Student: A loop phenylalanine sits in the binding site of our target, a DUF771 domain-containing protein from Listeria. How does our 88-residue minibinder meet it?

Target: MDKNISSRETVTLQIDSIFLERIIREEARALLIAAQEKNKTSNSDGDSKYMTRLEFLKYTNMSWNTIQKEFFFNEDFKPHRTLSNNKWRFDRIEATAYFDKWLETNKKD

Starting binder: SIIMLKIKIKRYLTKIINLKKSSPKALKIKKIAKQIIAIVKKPISEKKLELILDYAQNVFLDAKDDDVTEDDLVNDMKLAYDEAKDAV

A model of the two together, with the target as the first chain:
Amino acid sequence: MDKNISSRETVTLQIDSIFLERIIREEARALLIAAQEKNKTSNSDGDSKYMTRLEFLKYTNMSWNTIQKEFFFNEDFKPHRTLSNNKWRFDRIEATAYFDKWLETNKKD
Amino acid sequence: SIIMLKIKIKRYLTKIINLKKSSPKALKIKKIAKQIIAIVKKPISEKKLELILDYAQNVFLDAKDDDVTEDDLVNDMKLAYDEAKDAV
Repeated sequence: MDKNISSRETVTLQIDSIFLERIIREEARALLIAAQEKNKTSNSDGDSKYMTRLEFLKYTNMSWNTIQKEFFFNEDFKPHRTLSNNKWRFDRIEATAYFDKWLETNKKD
Repeated sequence: SIIMLKIKIKRYLTKIINLKKSSPKALKIKKIAKQIIAIVKKPISEKKLELILDYAQNVFLDAKDDDVTEDDLVNDMKLAYDEAKDAV
């Protein structure tokens, strides 16, 4: 019964795999939904999938400091931003949808 | 782990402290970075440390971005500081 050390390592690897599998599954679901919407408009040159920080600031009409303060670091916003070459990129569909929802929530105050 | 998160936070903040900039605002940024390093030595939950790490990473990336003003960088550091203080 000296399999406890091996069992603990296996459980740790299993937990990491469960987290990774969940993240991959959620990303695959989002990609599937985006692909289904693209099938309706895929005959044209597509818009850029990602916005630069300047494009996102322009869309929101907010300063970088305000975006950071209000939602950039929120856990539910994290999936909508990524790094490319040490610069922030924002998913054009998801990040703008997040902001639109955020704006409605804060408007009612 | 908690220890690994604290090491990563310290690494980003140390990189900020070691930047070559020496303007008055740059010195303020470095002072705040040292203060955050001291705060994260205290007991802080893993979830809060993950958040502080996210702030520290963003400050470091902004510090290397020529389009980010020193005033914006001071604000970045203040946001990170406020989060660290709230986490204790």

Tutor: That is target Phe73, and the binder's third helix lays Asp54, Tyr55 and Asn58 against it. The fourth helix meets target Asn65, Gln68 and Lys69. Every structure and binding effect we discuss is computed, not measured.

Student: Each round is compared with the incumbent, the best design so far. What does p.Leu51Asp do in the third helix?

Tutor: It is expected to enhance affinity and is carried forward. Leucine only grazes target Phe73, whereas aspartate forms a salt bridge with target Lys78, and binder Lys47 gains one with target Glu75. These pairings probably outweigh the repulsion between the new aspartate and Glu75.

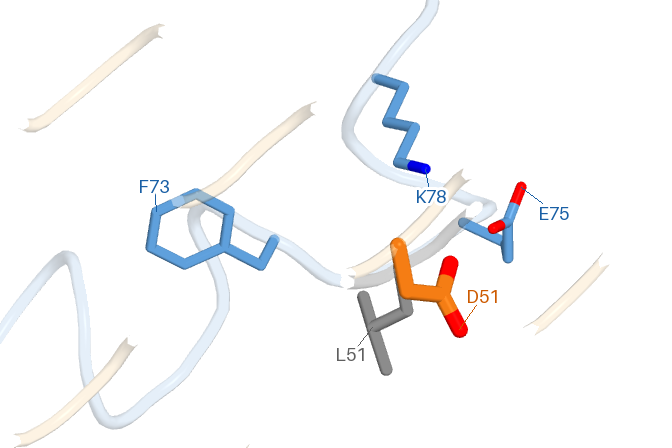
The replacement p.Leu51Asp, with the old side chain gray, the new one orange, and target Phe73, Glu75 and Lys78 blue. Only one of the repeated predictions is pictured each time, with dashes for its possible hydrogen bonds; the text goes by what most predictions agree on, which may be fewer bonds.

Student: And p.Tyr55Leu, one turn along?

Tutor: Predicted binding is far weaker. Tyrosine rests against target Phe73, while the leucine variant has no reliable bound arrangement. Leucine may be a poor substitute for a broad aromatic ring.

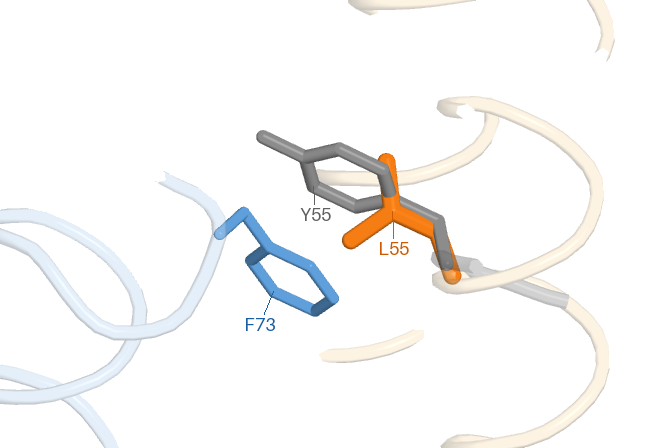
p.Tyr55Leu overlaid on the earlier pose, beside target Phe73.

Student: What about p.Asp51Tyr?

Tutor: It underperforms in silico. Its placement is uncertain, but neutral tyrosine cannot keep aspartate's salt bridge to target Lys78, a plausible cost.

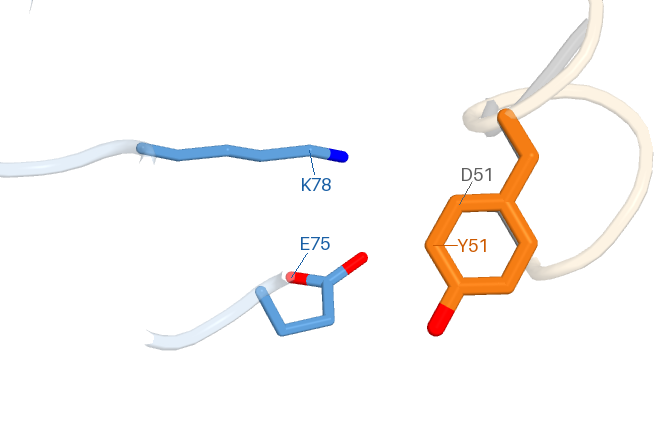
p.Asp51Tyr overlaid on the earlier pose, with target Glu75 and Lys78.

Student: How does p.Leu79Ala fare in the fourth helix?

Tutor: It is predicted to bind more weakly. Leucine lies against target Gln68 and Lys69, whose side chains offer hydrocarbon surface despite their polar tips. Alanine is presumably too short to reach, though no dependable structure shows this.

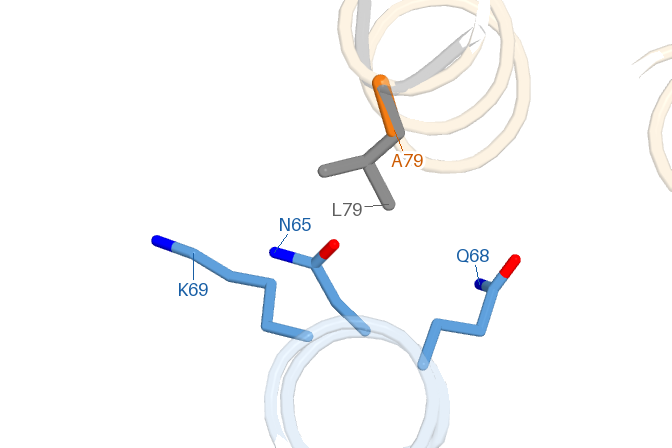
p.Leu79Ala overlaid on the earlier pose, with target Asn65, Gln68 and Lys69.

Student: And p.Asp76Leu, in the same helix?

Tutor: It is expected to reduce affinity sharply. Aspartate hydrogen-bonds to target Gln68, which a leucine side chain cannot do. That may explain the loss, although the variant's contacts are unresolved.

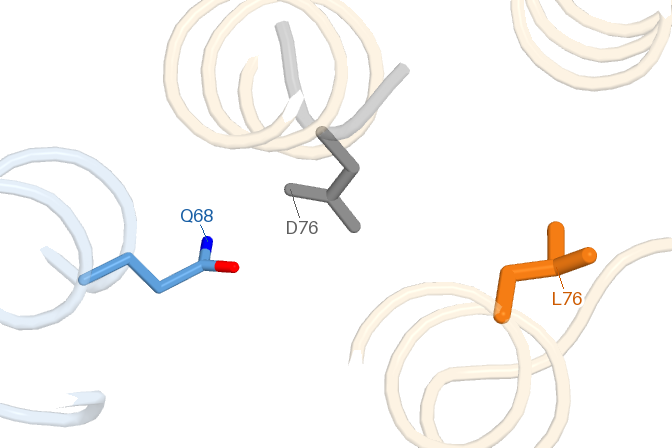
p.Asp76Leu overlaid on the earlier pose, beside target Gln68.

Student: What happens with p.Lys47Asp in the third helix?

Tutor: It is predicted to impair binding severely. Lysine pairs with target Glu75, so reversing the charge probably turns attraction into repulsion. No trustworthy complex emerges to confirm that.

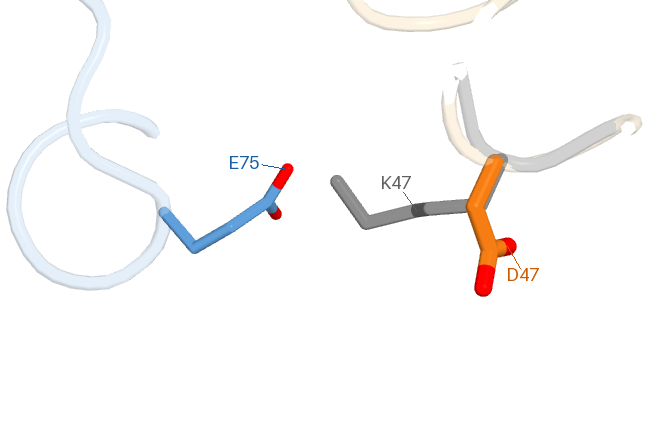
p.Lys47Asp overlaid on the earlier pose, beside target Glu75.

Student: What does p.Asp54Leu do?

Tutor: It greatly underperforms in silico. Aspartate touches target Phe73 and forms salt bridges with target Lys78 and Arg81. The variant cannot be placed with confidence, but leucine would likely leave those positive charges short of a partner.

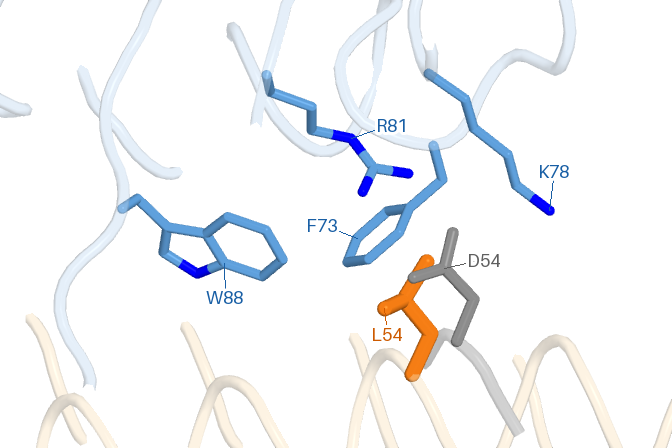
p.Asp54Leu with target Phe73, Lys78, Arg81 and Trp88.

Student: And p.Val59Phe, also in the third helix?

Tutor: Predicted binding is weaker. Valine has no lasting contact with the target, and the variant's position is uncertain, so contacts do not explain this result.

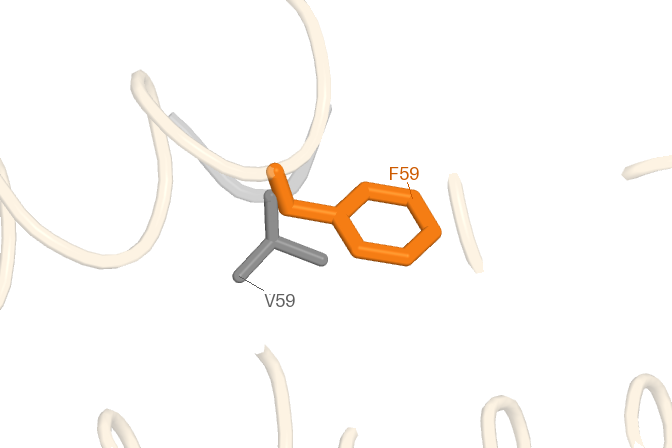
p.Val59Phe overlaid on the earlier pose, with no target residue near enough to draw.

Student: How about p.Asp62Ser, further along that helix?

Tutor: It is predicted to bind far more weakly. Aspartate makes a salt bridge with target Arg53 and a hydrogen bond with target Trp64. Short, neutral serine may serve neither partner, though its own contacts are unknown.

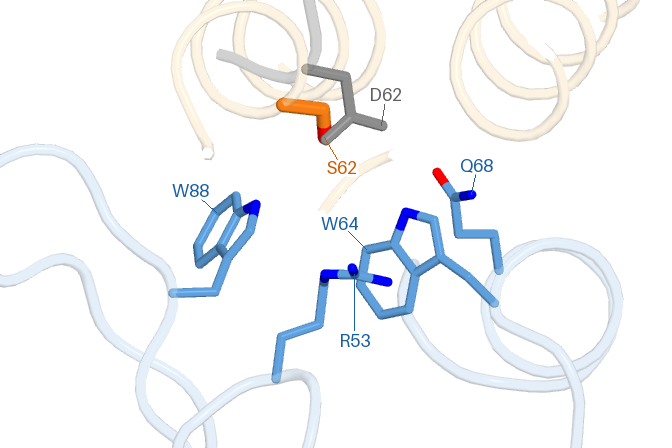
p.Asp62Ser with target Arg53, Trp64, Gln68 and Trp88.

Student: What comes of p.Lys47Arg?

Tutor: It is expected to reduce affinity greatly. Arginine keeps the charge that pairs lysine with target Glu75, yet it yields no convincing bound structure. Since aspartate also loses, lysine's shape may matter along with its charge.

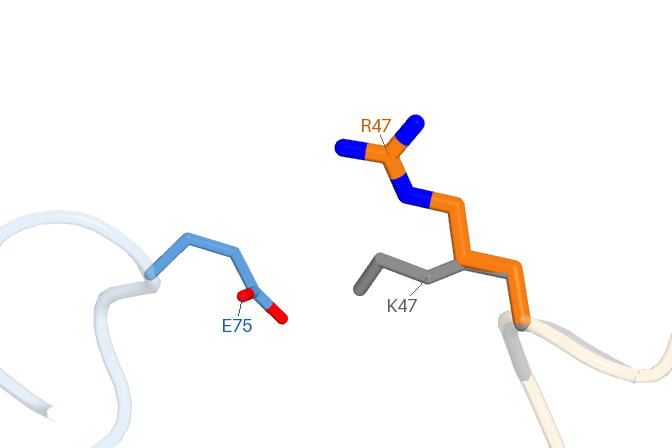
p.Lys47Arg overlaid on the earlier pose, beside target Glu75.

Student: And p.Asp76Ser?

Tutor: Predicted binding is far stronger, and this becomes the incumbent. Serine keeps the hydrogen bond to target Gln68. Meanwhile binder Asp62 settles against target Trp64 and loses its salt bridge to target Arg53. A small polar group may allow a closer fit while preserving a bond that leucine cannot make.

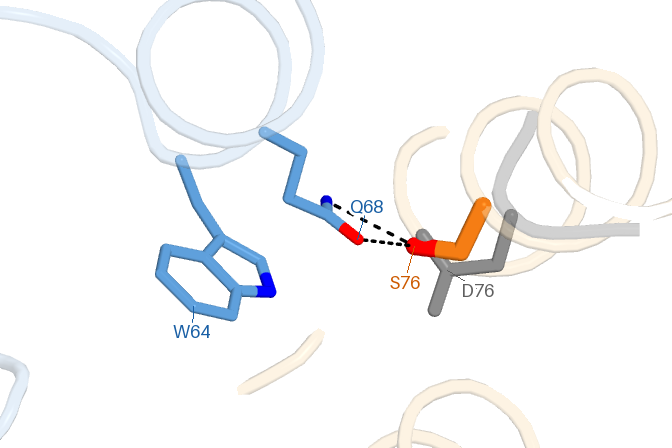
p.Asp76Ser with target Trp64 and Gln68.

Student: What about p.Lys21Ser, in a binder loop?

Tutor: Predicted binding is essentially unchanged, and the incumbent stays. Neither side chain engages the target consistently, which probably explains the indifference.

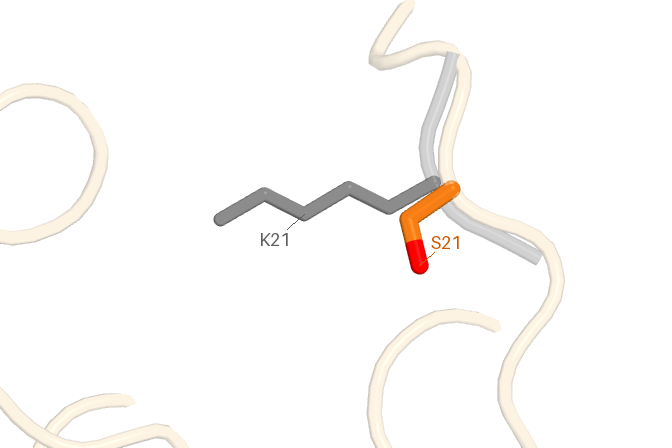
p.Lys21Ser with the old binder overlaid on the new pose and no target residue near enough to draw.

Student: How does p.Leu79Glu do?

Tutor: It underperforms by a wide margin in silico. Leucine's packing against target Gln68 and Lys69 gives way to glancing contact with those residues, Asn65 and Phe73. Together with the alanine result, this suggests a need for nonpolar bulk, even beside a lysine.

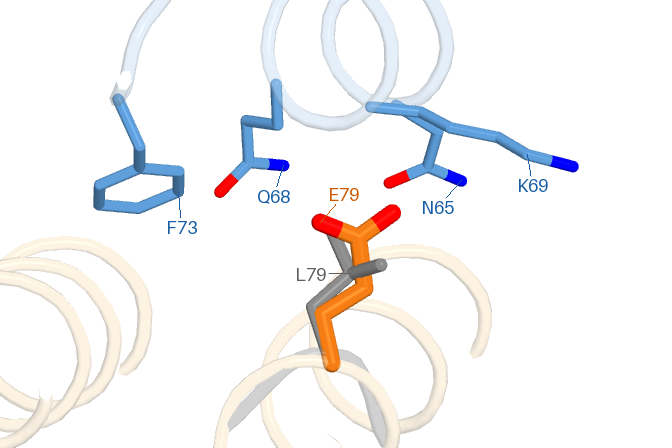
p.Leu79Glu with target Asn65, Gln68, Lys69 and Phe73.

Student: And p.Leu61Trp, in the third helix?

Tutor: It is predicted to impair binding heavily. Leucine sits against target Leu83, Asn86 and Trp88, while tryptophan loses the Trp88 contact. Binder Asp67 gains a backbone hydrogen bond to target Arg53, but binder Asp51 loses its bridge to target Lys78. The large ring may shift the whole binder.

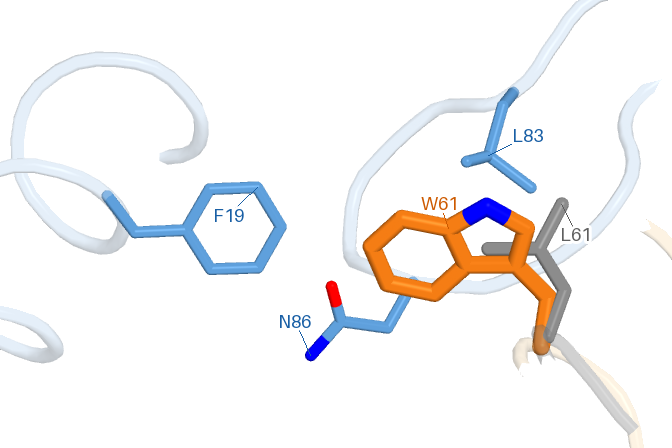
p.Leu61Trp with target Phe19, Leu83 and Asn86, the old binder overlaid on the new pose.

Student: What does p.Ser76Asn do?

Tutor: Predicted binding is much weaker. Asparagine could in principle inherit serine's hydrogen bond to target Gln68, but its arrangement is unresolved. Serine also beats aspartate, which beats leucine, so both small size and polarity seem to count.

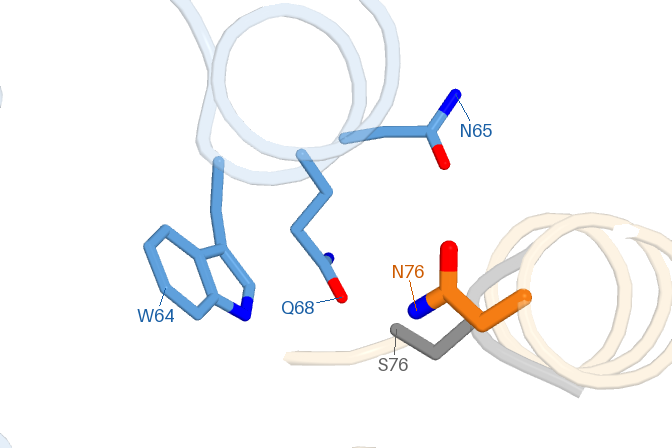
p.Ser76Asn with target Trp64, Asn65 and Gln68.

Student: And p.Leu61Ala?

Tutor: It is predicted to bind more tightly and becomes the incumbent. Alanine only brushes leucine's partners, target Leu83, Asn86 and Trp88. However, binder Asn58 now packs against Trp88, binder Phe60 meets Asn86, and binder Asn75 hydrogen-bonds to target Asn65. Less bulk probably lets these residues approach, which fits the tryptophan result.

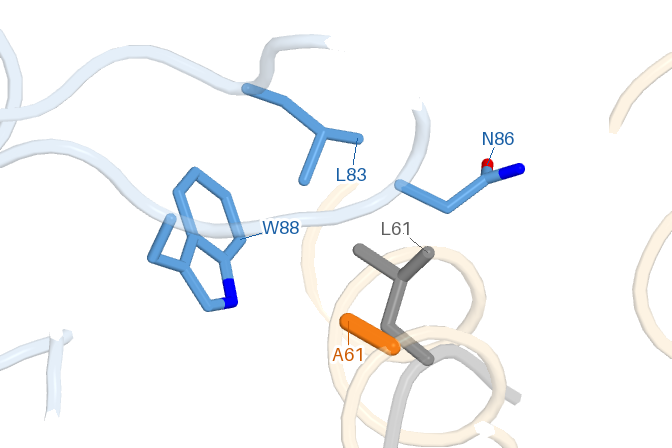
p.Leu61Ala with target Leu83, Asn86 and Trp88.

Student: Which design comes out best overall?

Tutor: The one carrying p.Leu51Asp/p.Leu61Ala/p.Asp76Ser. It far outperforms the start in silico, and its interface is modelled with confidence.

Its sequence is: SIIMLKIKIKRYLTKIINLKKSSPKALKIKKIAKQIIAIVKKPISEKKLEDILDYAQNVFADAKDDDVTEDDLVNSMKLAYDEAKDAV

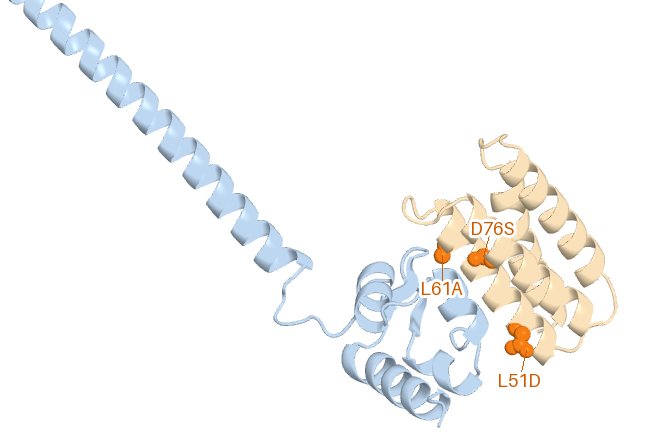
The final complex, with the target pale blue, the binder pale orange, and side chains that differ from the start as orange spheres.

Student: So what does this target want from a binder?

Tutor: The predictions favor complementary charges along the third helix: binder Lys47 facing target Glu75, binder Asp51 facing target Lys78, and binder Asp54 facing both Lys78 and Arg81. They also favor the binder's aromatic Tyr55 on target Phe73, its Asp62 hydrogen-bonded to target Trp64, and its nonpolar Leu79 against target Gln68. Binder Asn58 hydrogen-bonds to target Gln68 and Trp88, though no replacement tests its importance.

Small side chains do best at binder positions 61 and 76: alanine beside target Trp88, and serine bonded to target Gln68. The predictions argue against adding bulk at those positions, removing the charge at 51, 54 or 62, or shrinking or charging Leu79. Even exchanges that look mild, such as arginine for Lys47 or leucine for Tyr55, are expected to cost a great deal of affinity.